# Reading an Acidic Binding Site: A Minibinder Against Barstar

An aspartate sits near the middle of the site studied here, on the surface of barstar, the natural protein inhibitor of the ribonuclease barnase. More acidic residues surround it, along with a glycine-rich loop and an exposed tryptophan. The partner is a 90-residue minibinder.

Target, barstar: MITSTLLLPETADKPALLQAFATHCSFGEGFGFNWDALWDSFNDWLERQQMPLCLIINGEQVRQLDTAAWQQCRQILDDACTSWPQFSYRLEAMAQQEDC

Starting minibinder: SEARRLIAELQRIADRLEDEDRRDYAFFIIDMGHKILKRNPGFEGEVRDLLLEAIALFSDDDIPEEEFQERYDALRDRFRELKQAARAAS

Structure prediction before any mutation:
């Protein structure tokens, strides 16, 4: 199992969420900073990864969360789990934390 | 190549767009064009045809937002299919 941790920013609005993925996954200068671009670039990134892979999304620094934008991120992550059966993700230290 | 000339044309259109969301959509289409051609240069004709549609869409300032979104979504889906085809053929 390979794991990596993506740290969400203090103010997690749409541009900041997209930037966090772009930084963690090293998307190139052509990244369009929209949800279509995230889906496409994230799948390119997964294609290059060793599997099984778990992405940990850490929200310990988050103080403001755009819930609509975050819902889009969750949808993309969930769709990726369907497309890549050996990919998973976990939420850690979110402000609206899920208890395990 | 003609596809790369059209990418340059779409880049010029995107640079002039005042709507930030439409500019980001155009950048995504340009990036898809680059990625498909890099994966399989033999797909130049298919990329060219989609880029012509993209240029028509992004250069028209009079398209209502609902129609723009519908045509963009269709164009995006066709590019996604083309990328998958280029990957499978490479």
């Amino acid at each position: 199992m390979i794991t990596s941790t993506l740290l969400l920013p203090e103010t997690a609005d749409k541009p900041a969420l997209l930037q966090a993925f772009a930084t963690h996954c090293s998307f190139g200068e052509g990244f369009g900073f929209n949800w279509d671009a995230l889906w496409d670039s994230f799948n390119d990134w997964l294609e290059r990864q060793q599997m099984p892979l778990c992405l940990i999304i850490n929200g310990e620094q988050v103080r403001q969360l755009d819930t609509a934008a975050w819902q889009q991120c969750r949808q993309i992550l969930d769709d990726a789990c369907t497309s890549w059966p050996q990919f998973s993700y976990r939420l850690e230290a979110m402000a609206q934390q899920e208890d395990c | 190549s003609e596809a790369r000339r059209l990418i340059a044309e779409l880049q010029r259109i995107a640079d002039r767009l005042e709507d930030e969301d439409r500019r980001d959509y155009a950048f995504f289409i340009i990036d898809m064009g680059h990625k498909i051609l890099k994966r399989n240069p033999g797909f130049e004709g298919e990329v060219r045809d989609l880029l012509l549609e993209a240029i028509a869409l992004f250069s028209d300032d009079d398209i209502p937002e609902e129609e723009f979104q519908e045509r963009y979504d269709a164009l995006r889906d066709r590019f996604r299919e083309l990328k998958q085809a280029a990957r499978a053929a490479s």

The central aspartate is Asp40 of the target. Asp36, Asp44 and Glu47 lie near it on barstar's helices, as does Trp39, while Gly30 to Asn34 form the neighbouring loop. The binder meets this surface with two helices. Helix 2 contributes Asp24, Phe28, Asp31, Met32, Lys35 and Arg39; helix 4 contributes Tyr72, Arg76, Arg80, Lys83 and Arg87.

Nobody has measured affinity for these designs: the structures and the outcomes alike are computed predictions. Each candidate below is compared with the parent, meaning the best design so far, and replaces it only if it is predicted to bind better.

## 1. Arg80 to Asn and Arg87 to Lys

Both mutations fall on binder helix 4. In the parent, here the starting design, Arg80 forms a salt bridge with target Asp36. Arg87 forms salt bridges with Asp44 and Glu47 and also packs against Glu47.

The pair is predicted to be harmless, scoring level with the parent, which stays in place. Asn80 makes no lasting contact with barstar, while Lys87 keeps the salt bridge to Glu47. Preserving the positive charge at position 87 may help the candidate hold its level, though the two mutations cannot be judged separately.

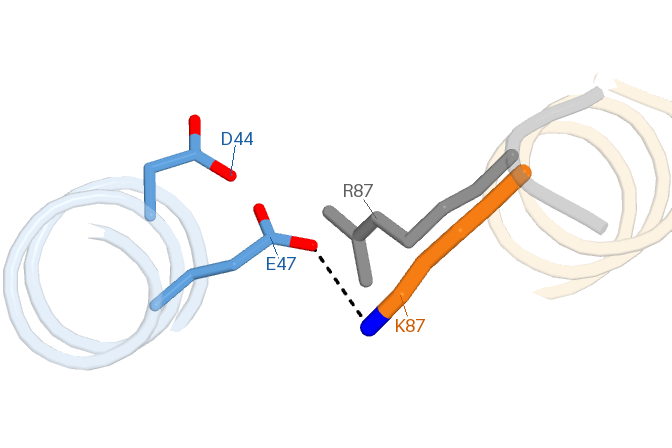
Close-up of Arg87 to Lys, with the old side chain in gray, the new one in orange, and target residues Asp44 and Glu47 in blue. In every panel, a dashed line is a polar contact in that particular model; only those that persist from model to model count as bonds in the text.

## 2. Asp24 to Glu and Arg80 to Tyr

Asp24, on helix 2, packs against target Gly32, and its backbone hydrogen-bonds to Asn34. Arg80 again starts from its salt bridge with Asp36.

This candidate scores far below the parent and is set aside. Glu24 retains both of the contacts made by Asp24. Tyr80 hydrogen-bonds through its side chain to the backbone of Asp36 and packs on Trp39, and the binder's Tyr25 now packs on Asn34. Against these gains, the salt bridge from Arg80 to Asp36 is gone, and so is the one from Arg87 to Asp44. Lost charge pairing is a plausible reason, but the mutations came together and neither can be blamed alone.

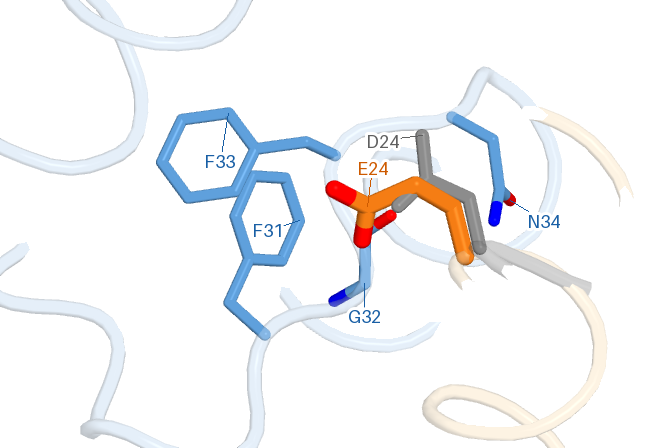
Close-up of Asp24 to Glu, with target residues Phe31, Gly32, Phe33 and Asn34.

## 3. Arg87 to Glu

Arg87 of the parent reaches Asp44 and Glu47 on the target, pairing its positive charge with both and packing on the latter. This single mutation reverses the charge.

The change is predicted to be very harmful, and the parent remains. Glu87 now sits close to Asp44 and Glu47 with the same negative charge they carry. Repulsion in place of attraction is the likely reason.

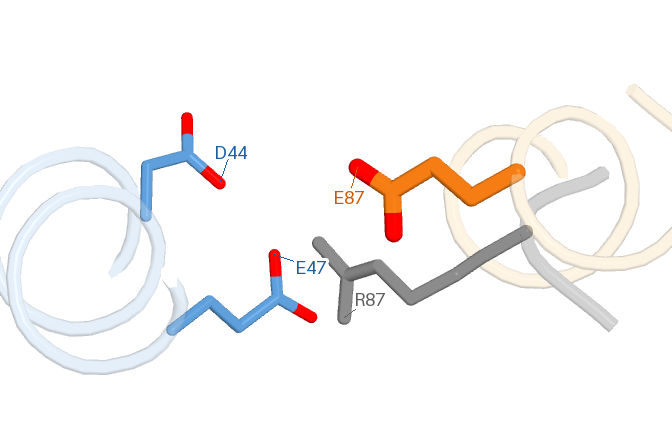
Close-up of Arg87 to Glu, with target residues Asp44 and Glu47.

## 4. Asp24 to Asn

Here Asp24 changes alone. Its contacts are the packing on Gly32 and the backbone hydrogen bond to Asn34. Asparagine is close to aspartate in size but carries no charge.

The mutation is predicted to strengthen binding, so this candidate becomes the parent. The listed contacts are the same before and after, and so do not explain the gain. One inference is that removing a negative charge from the binder suits a strongly acidic target.

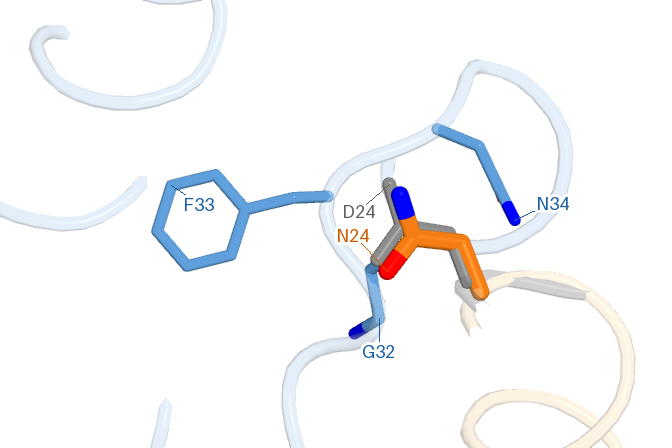
Close-up of Asp24 to Asn, with target residues Gly32, Phe33 and Asn34.

## 5. Asp31 to Asn

The parent now carries Asn24. Its Asp31, one helical turn or so from Met32's neighbours on helix 2, packs on target Gly30 and lies near Asp40, a residue of like charge.

Neutralising Asp31 is predicted to weaken binding, and the parent is kept. Asn31 has only a faint contact with Gly30. Elsewhere, the side chain of Asn24 gains a hydrogen bond to the backbone of Gly32 and Lys35 packs on Asp44, but Arg87 no longer packs on Glu47. The weaker contacts at Gly30 and Glu47 may outweigh the relief of like charge; removing a negative charge is evidently not enough by itself.

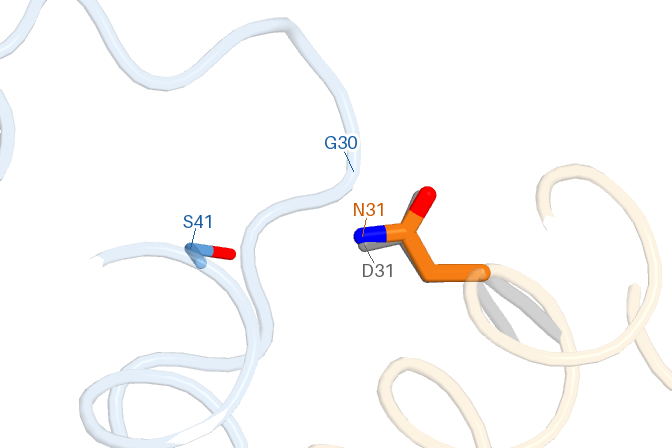
Close-up of Asp31 to Asn, with target residues Gly30 and Ser41.

## 6. Ile7 to Val and Arg80 to Trp

Ile7 lies on helix 1 and has no steady contact with the target. Arg80, on helix 4, holds its salt bridge with Asp36.

Together the two mutations score below the parent, which carries on unchanged. Val7 remains out of contact. Trp80 only grazes Trp39 and Asp40, and the binder's Met32 loses its packing on Asp40. Exchanging a charged partner of Asp36 for a bulky, neutral aromatic is a likely cost, although the change at position 7 was not tested apart.

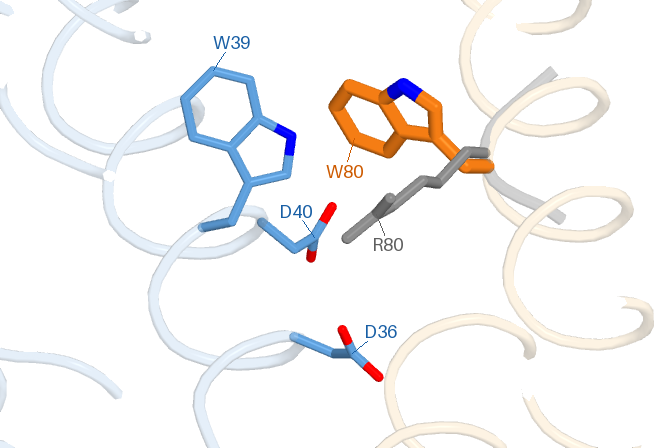
Close-up of Arg80 to Trp, with target residues Asp36, Trp39 and Asp40.

## 7. Arg80 to Phe

This candidate changes Arg80 alone, again starting from the salt bridge with Asp36.

The phenylalanine version is predicted to bind worse, so the parent stands. Phe80 does pack on Trp39 and Asp40, which shows that more packing does not always mean a better prediction. Phenylalanine cannot pair with the charge on Asp36, and that loss probably matters more.

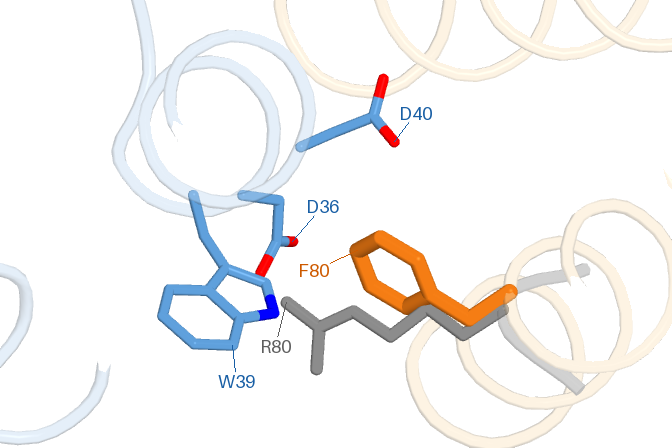
Close-up of Arg80 to Phe, with target residues Asp36, Trp39 and Asp40.

## 8. Phe28 to Gln

Phe28 is the large aromatic of helix 2. It packs against three target residues: Asp36, Ala37 and Asp40. Glutamine replaces it with a polar, more slender side chain.

Binding is predicted to be much weaker, and the candidate is dropped. The model does not place Gln28 reliably, so its new contacts cannot be read. Losing a broad hydrophobic surface is the probable cause.

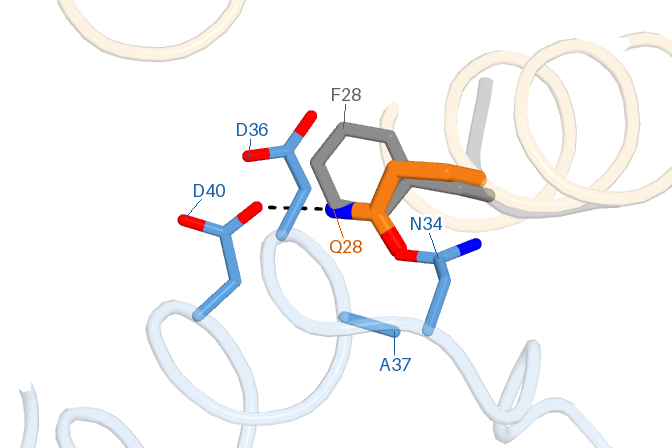
Close-up of Phe28 to Gln, with target residues Asn34, Asp36, Ala37 and Asp40.

## 9. Phe28 to Thr and Lys35 to His

Phe28 supplies the same packing on Asp36, Ala37 and Asp40. Lys35, further along helix 2, forms salt bridges with Asp40 and Asp44 and a hydrogen bond with Ser41.

The double mutant is predicted to bind far more weakly than the parent, which is retained. Neither Thr28 nor His35 has a dependable modelled position. A smaller side chain at 28 and a less reliably charged one at 35 could both contribute, in proportions this candidate cannot reveal.

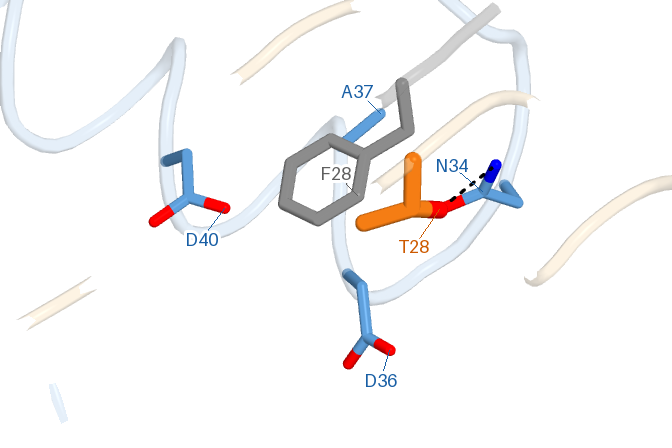
Close-up of Phe28 to Thr, with target residues Asn34, Asp36, Ala37 and Asp40.

## 10. Lys35 to Asp

Lys35 is now mutated by itself. Its partners are Asp40 and Asp44, through salt bridges, and Ser41, through a hydrogen bond.

The result falls far short of the parent, so nothing is carried forward. The placement of Asp35 is too uncertain to describe. Still, a negative side chain facing two aspartates would be expected to repel them where lysine attracts.

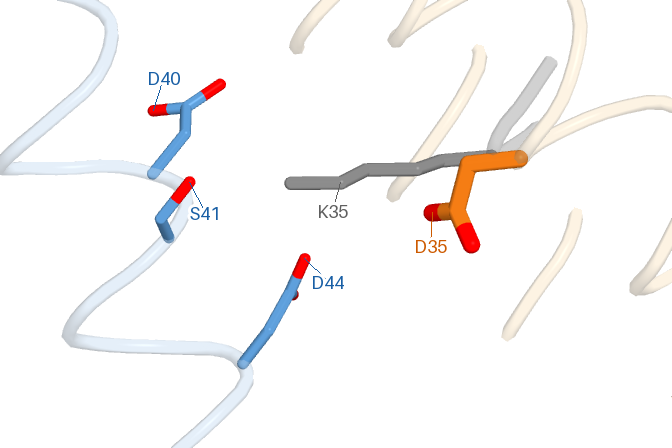
Close-up of Lys35 to Asp, with target residues Asp40, Ser41 and Asp44.

## 11. Tyr25 to Lys and Arg87 to Lys

Tyr25, on helix 2, makes only light contact with target Asn34 and Asp36. Arg87 in this parent packs on Glu47 and forms a salt bridge with it.

The pair is predicted to be helpful: the candidate scores above the parent and takes its place. Lys25 has just a slight contact with Asn34, and Lys87 keeps the salt bridge to Glu47 without the packing. The contacts therefore do not account for the gain. An added positive charge at position 25 may favour an acidic target, but the credit cannot be divided between the mutations.

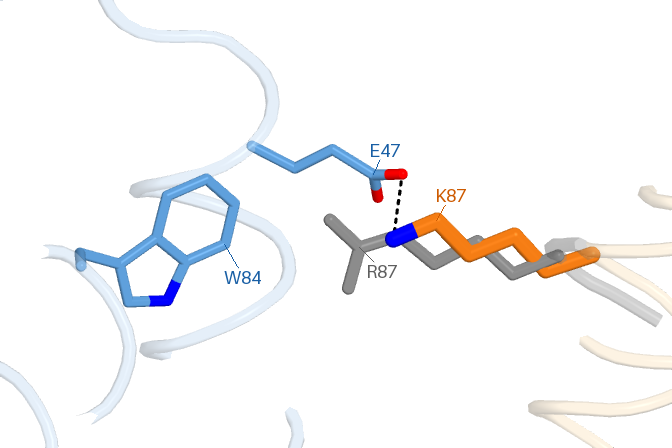
Close-up of Arg87 to Lys, with target residues Glu47 and Trp84.

## 12. Met32 to Gln

The parent now has Lys25 and Lys87 as well as Asn24. Met32, on helix 2, packs on target Asp40. Glutamine is similar in length but polar.

This mutation is predicted to be very harmful, and the parent is unchanged. Gln32 forms a hydrogen bond with Asp40, yet that does not rescue the candidate. The position seems to favour a hydrophobic side chain over an additional polar contact.

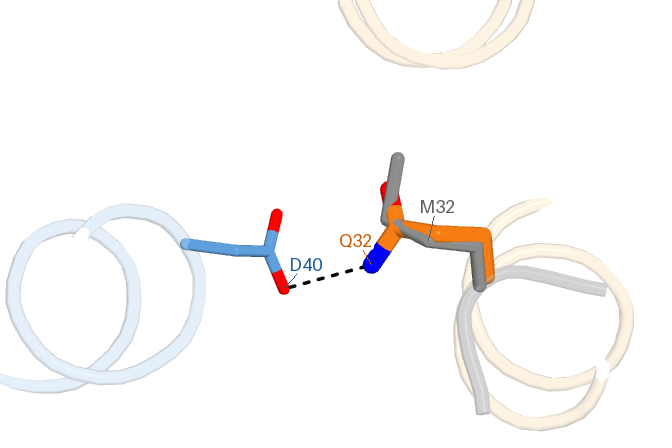
Close-up of Met32 to Gln, with target residue Asp40.

## 13. Lys83 to Glu

Lys83, on helix 4, forms salt bridges with Asp40 and Asp44. The mutation to glutamate inverts its charge.

Predicted binding drops sharply, and the parent is kept. Glu83 cannot be located with confidence, so no replacement contact can be named. Charge repulsion from the aspartates is the simplest explanation.

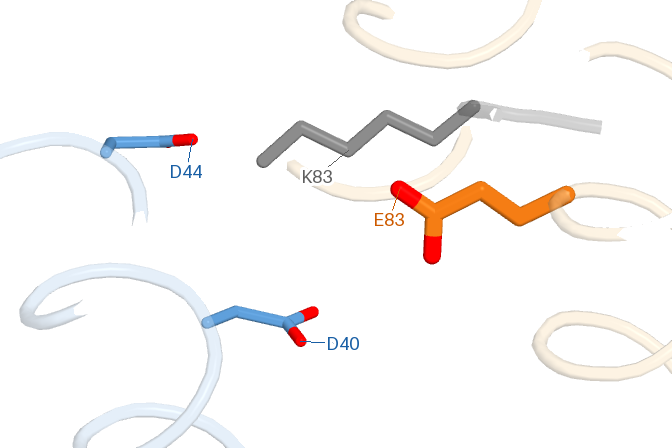
Close-up of Lys83 to Glu, with target residues Asp40 and Asp44.

## 14. Met32 to Ser and Lys83 to Met

Two neighbours of Asp40 change at once: Met32, which packs on it, and Lys83, which forms salt bridges with it and with Asp44.

The candidate is predicted to bind much worse than the parent and goes no further. Both new side chains lack a trustworthy position in the model. Serine offers less hydrophobic surface and methionine no charge, so either change could be costly; their shares remain unknown.

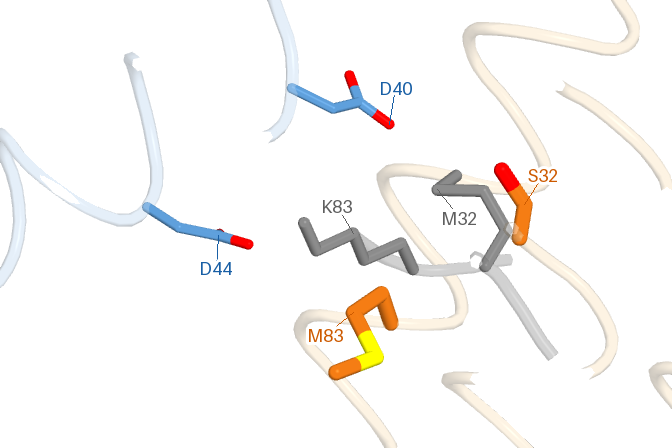
Close-up of Lys83 to Met and Met32 to Ser, with target residues Asp40 and Asp44.

## 15. Lys35 to Leu and Lys87 to Glu

Lys35 holds its salt bridges with Asp40 and Asp44 and its hydrogen bond with Ser41. Lys87 forms a salt bridge with Glu47.

Together these mutations are predicted to weaken binding severely, leaving the parent in place. The modelled positions of Leu35 and Glu87 are both unclear. The binder gives up two positive charges and gains a negative one, a poor match for an acidic surface, but the separate effects are not resolved.

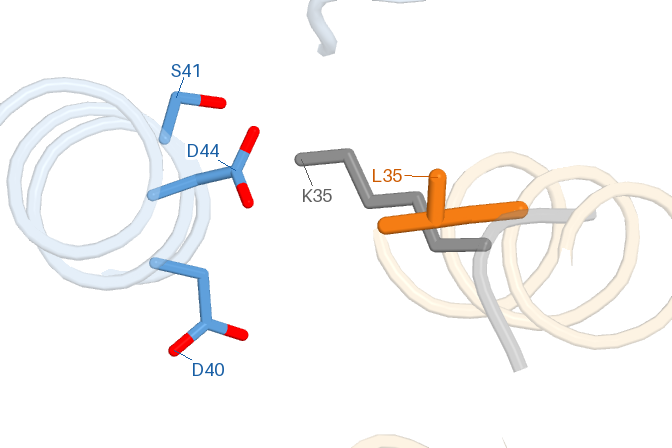
Close-up of Lys35 to Leu, with target residues Asp40, Ser41 and Asp44.

## 16. Arg76 to Asn and Lys87 to His

Arg76, on helix 4, packs on target Asp36 and forms a salt bridge with it. Lys87 has its salt bridge with Glu47.

The score lands far below that of the parent, which is retained. Asn76 keeps a hydrogen bond to Asp36, but His87 scarcely meets Glu47. Two salt bridges are lost, a likely reason for the decline, though not one that can be assigned to either mutation.

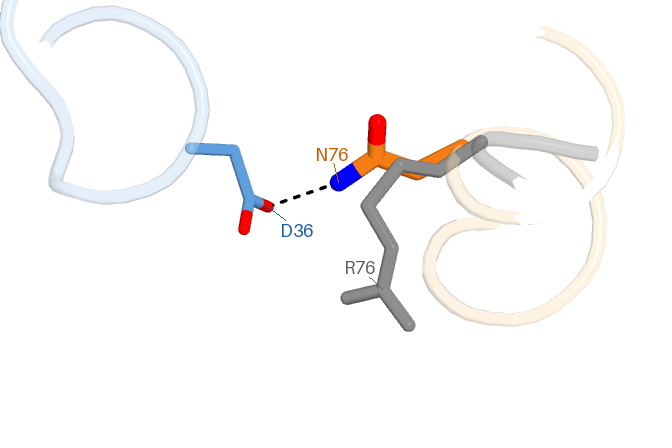
Close-up of Arg76 to Asn, with target residue Asp36.

## 17. Arg39 to Ala and Arg76 to Phe

Arg39, on helix 2, forms a salt bridge with target Glu47. Arg76 both packs on Asp36 and pairs with its charge.

This candidate is predicted to bind far more weakly, and the parent is kept. Ala39 has no steady contact with barstar. Phe76 still packs on Asp36 but cannot form a salt bridge, and the binder's Arg80 shifts its own salt bridge from Asp36 to Asp40. Losing two positive charges probably hurts, with the balance between them unknown.

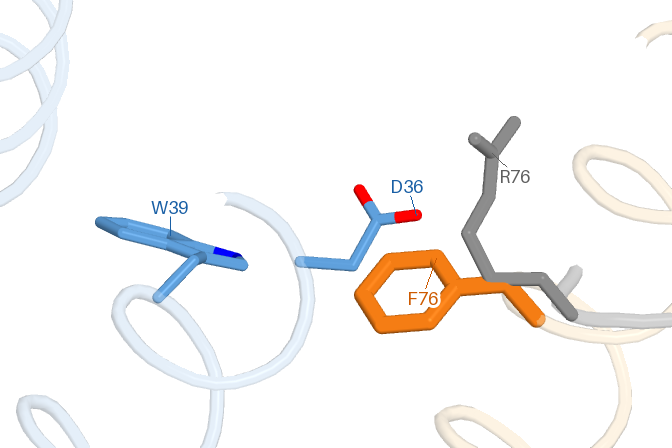
Close-up of Arg76 to Phe, with target residues Asp36 and Trp39.

## The best design

The parent left standing is the best design overall, and it is predicted to bind better than the starting one. It differs by three mutations: Asp24 to Asn, Tyr25 to Lys and Arg87 to Lys.

Final minibinder: SEARRLIAELQRIADRLEDEDRRNKAFFIIDMGHKILKRNPGFEGEVRDLLLEAIALFSDDDIPEEEFQERYDALRDRFRELKQAAKAAS

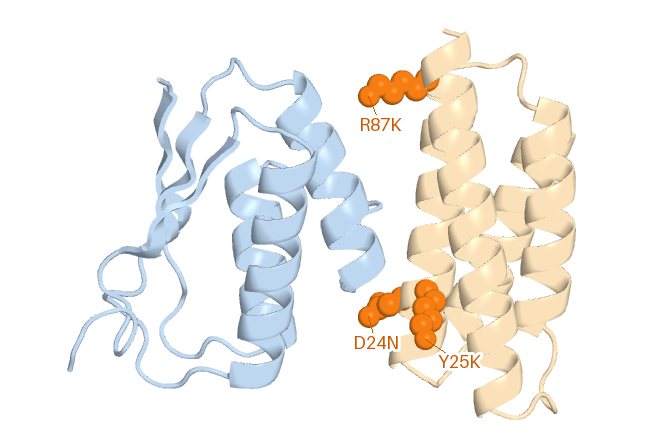
The whole final complex, with the target in pale blue, the binder in pale orange, and the side chains that differ from the start as orange spheres.

## What this target wants from a binder

The predictions favor a binder that answers barstar's acidic surface with positive charge around a small hydrophobic centre. Lysine suits positions 35 and 83, where each reaches Asp40 and Asp44; reversing the charge at either site alone is predicted to be very costly. Position 87 wants a positive side chain near Glu47. Lysine and arginine both serve there, while glutamate alone fares very badly.

The hydrophobic centre is Phe28 and Met32. Glutamine alone at either position brings a large predicted loss, even where it forms a hydrogen bond to Asp40. An aromatic is not welcome everywhere, however: phenylalanine alone at position 80 is predicted to weaken binding, and the tyrosine and tryptophan candidates also did worse, each alongside another mutation. Arginine is a sound choice there, although asparagine, paired with Lys87, held level.

At position 24, neutral asparagine is favored over aspartate, but the same exchange at position 31 is unfavorable, so negative charges need to be judged one at a time. Some lessons stay tentative. Arg39 and Arg76 look worth keeping for their salt bridges, but they changed only in combination; Lys25 is part of a favorable pair, its own effect untested; and Tyr72, which hydrogen-bonds to Asp36, was never varied. Above all, the predictions advise against placing new negative charge opposite Asp40, Asp44 and Glu47, and against trading the central hydrophobic side chains for polar ones.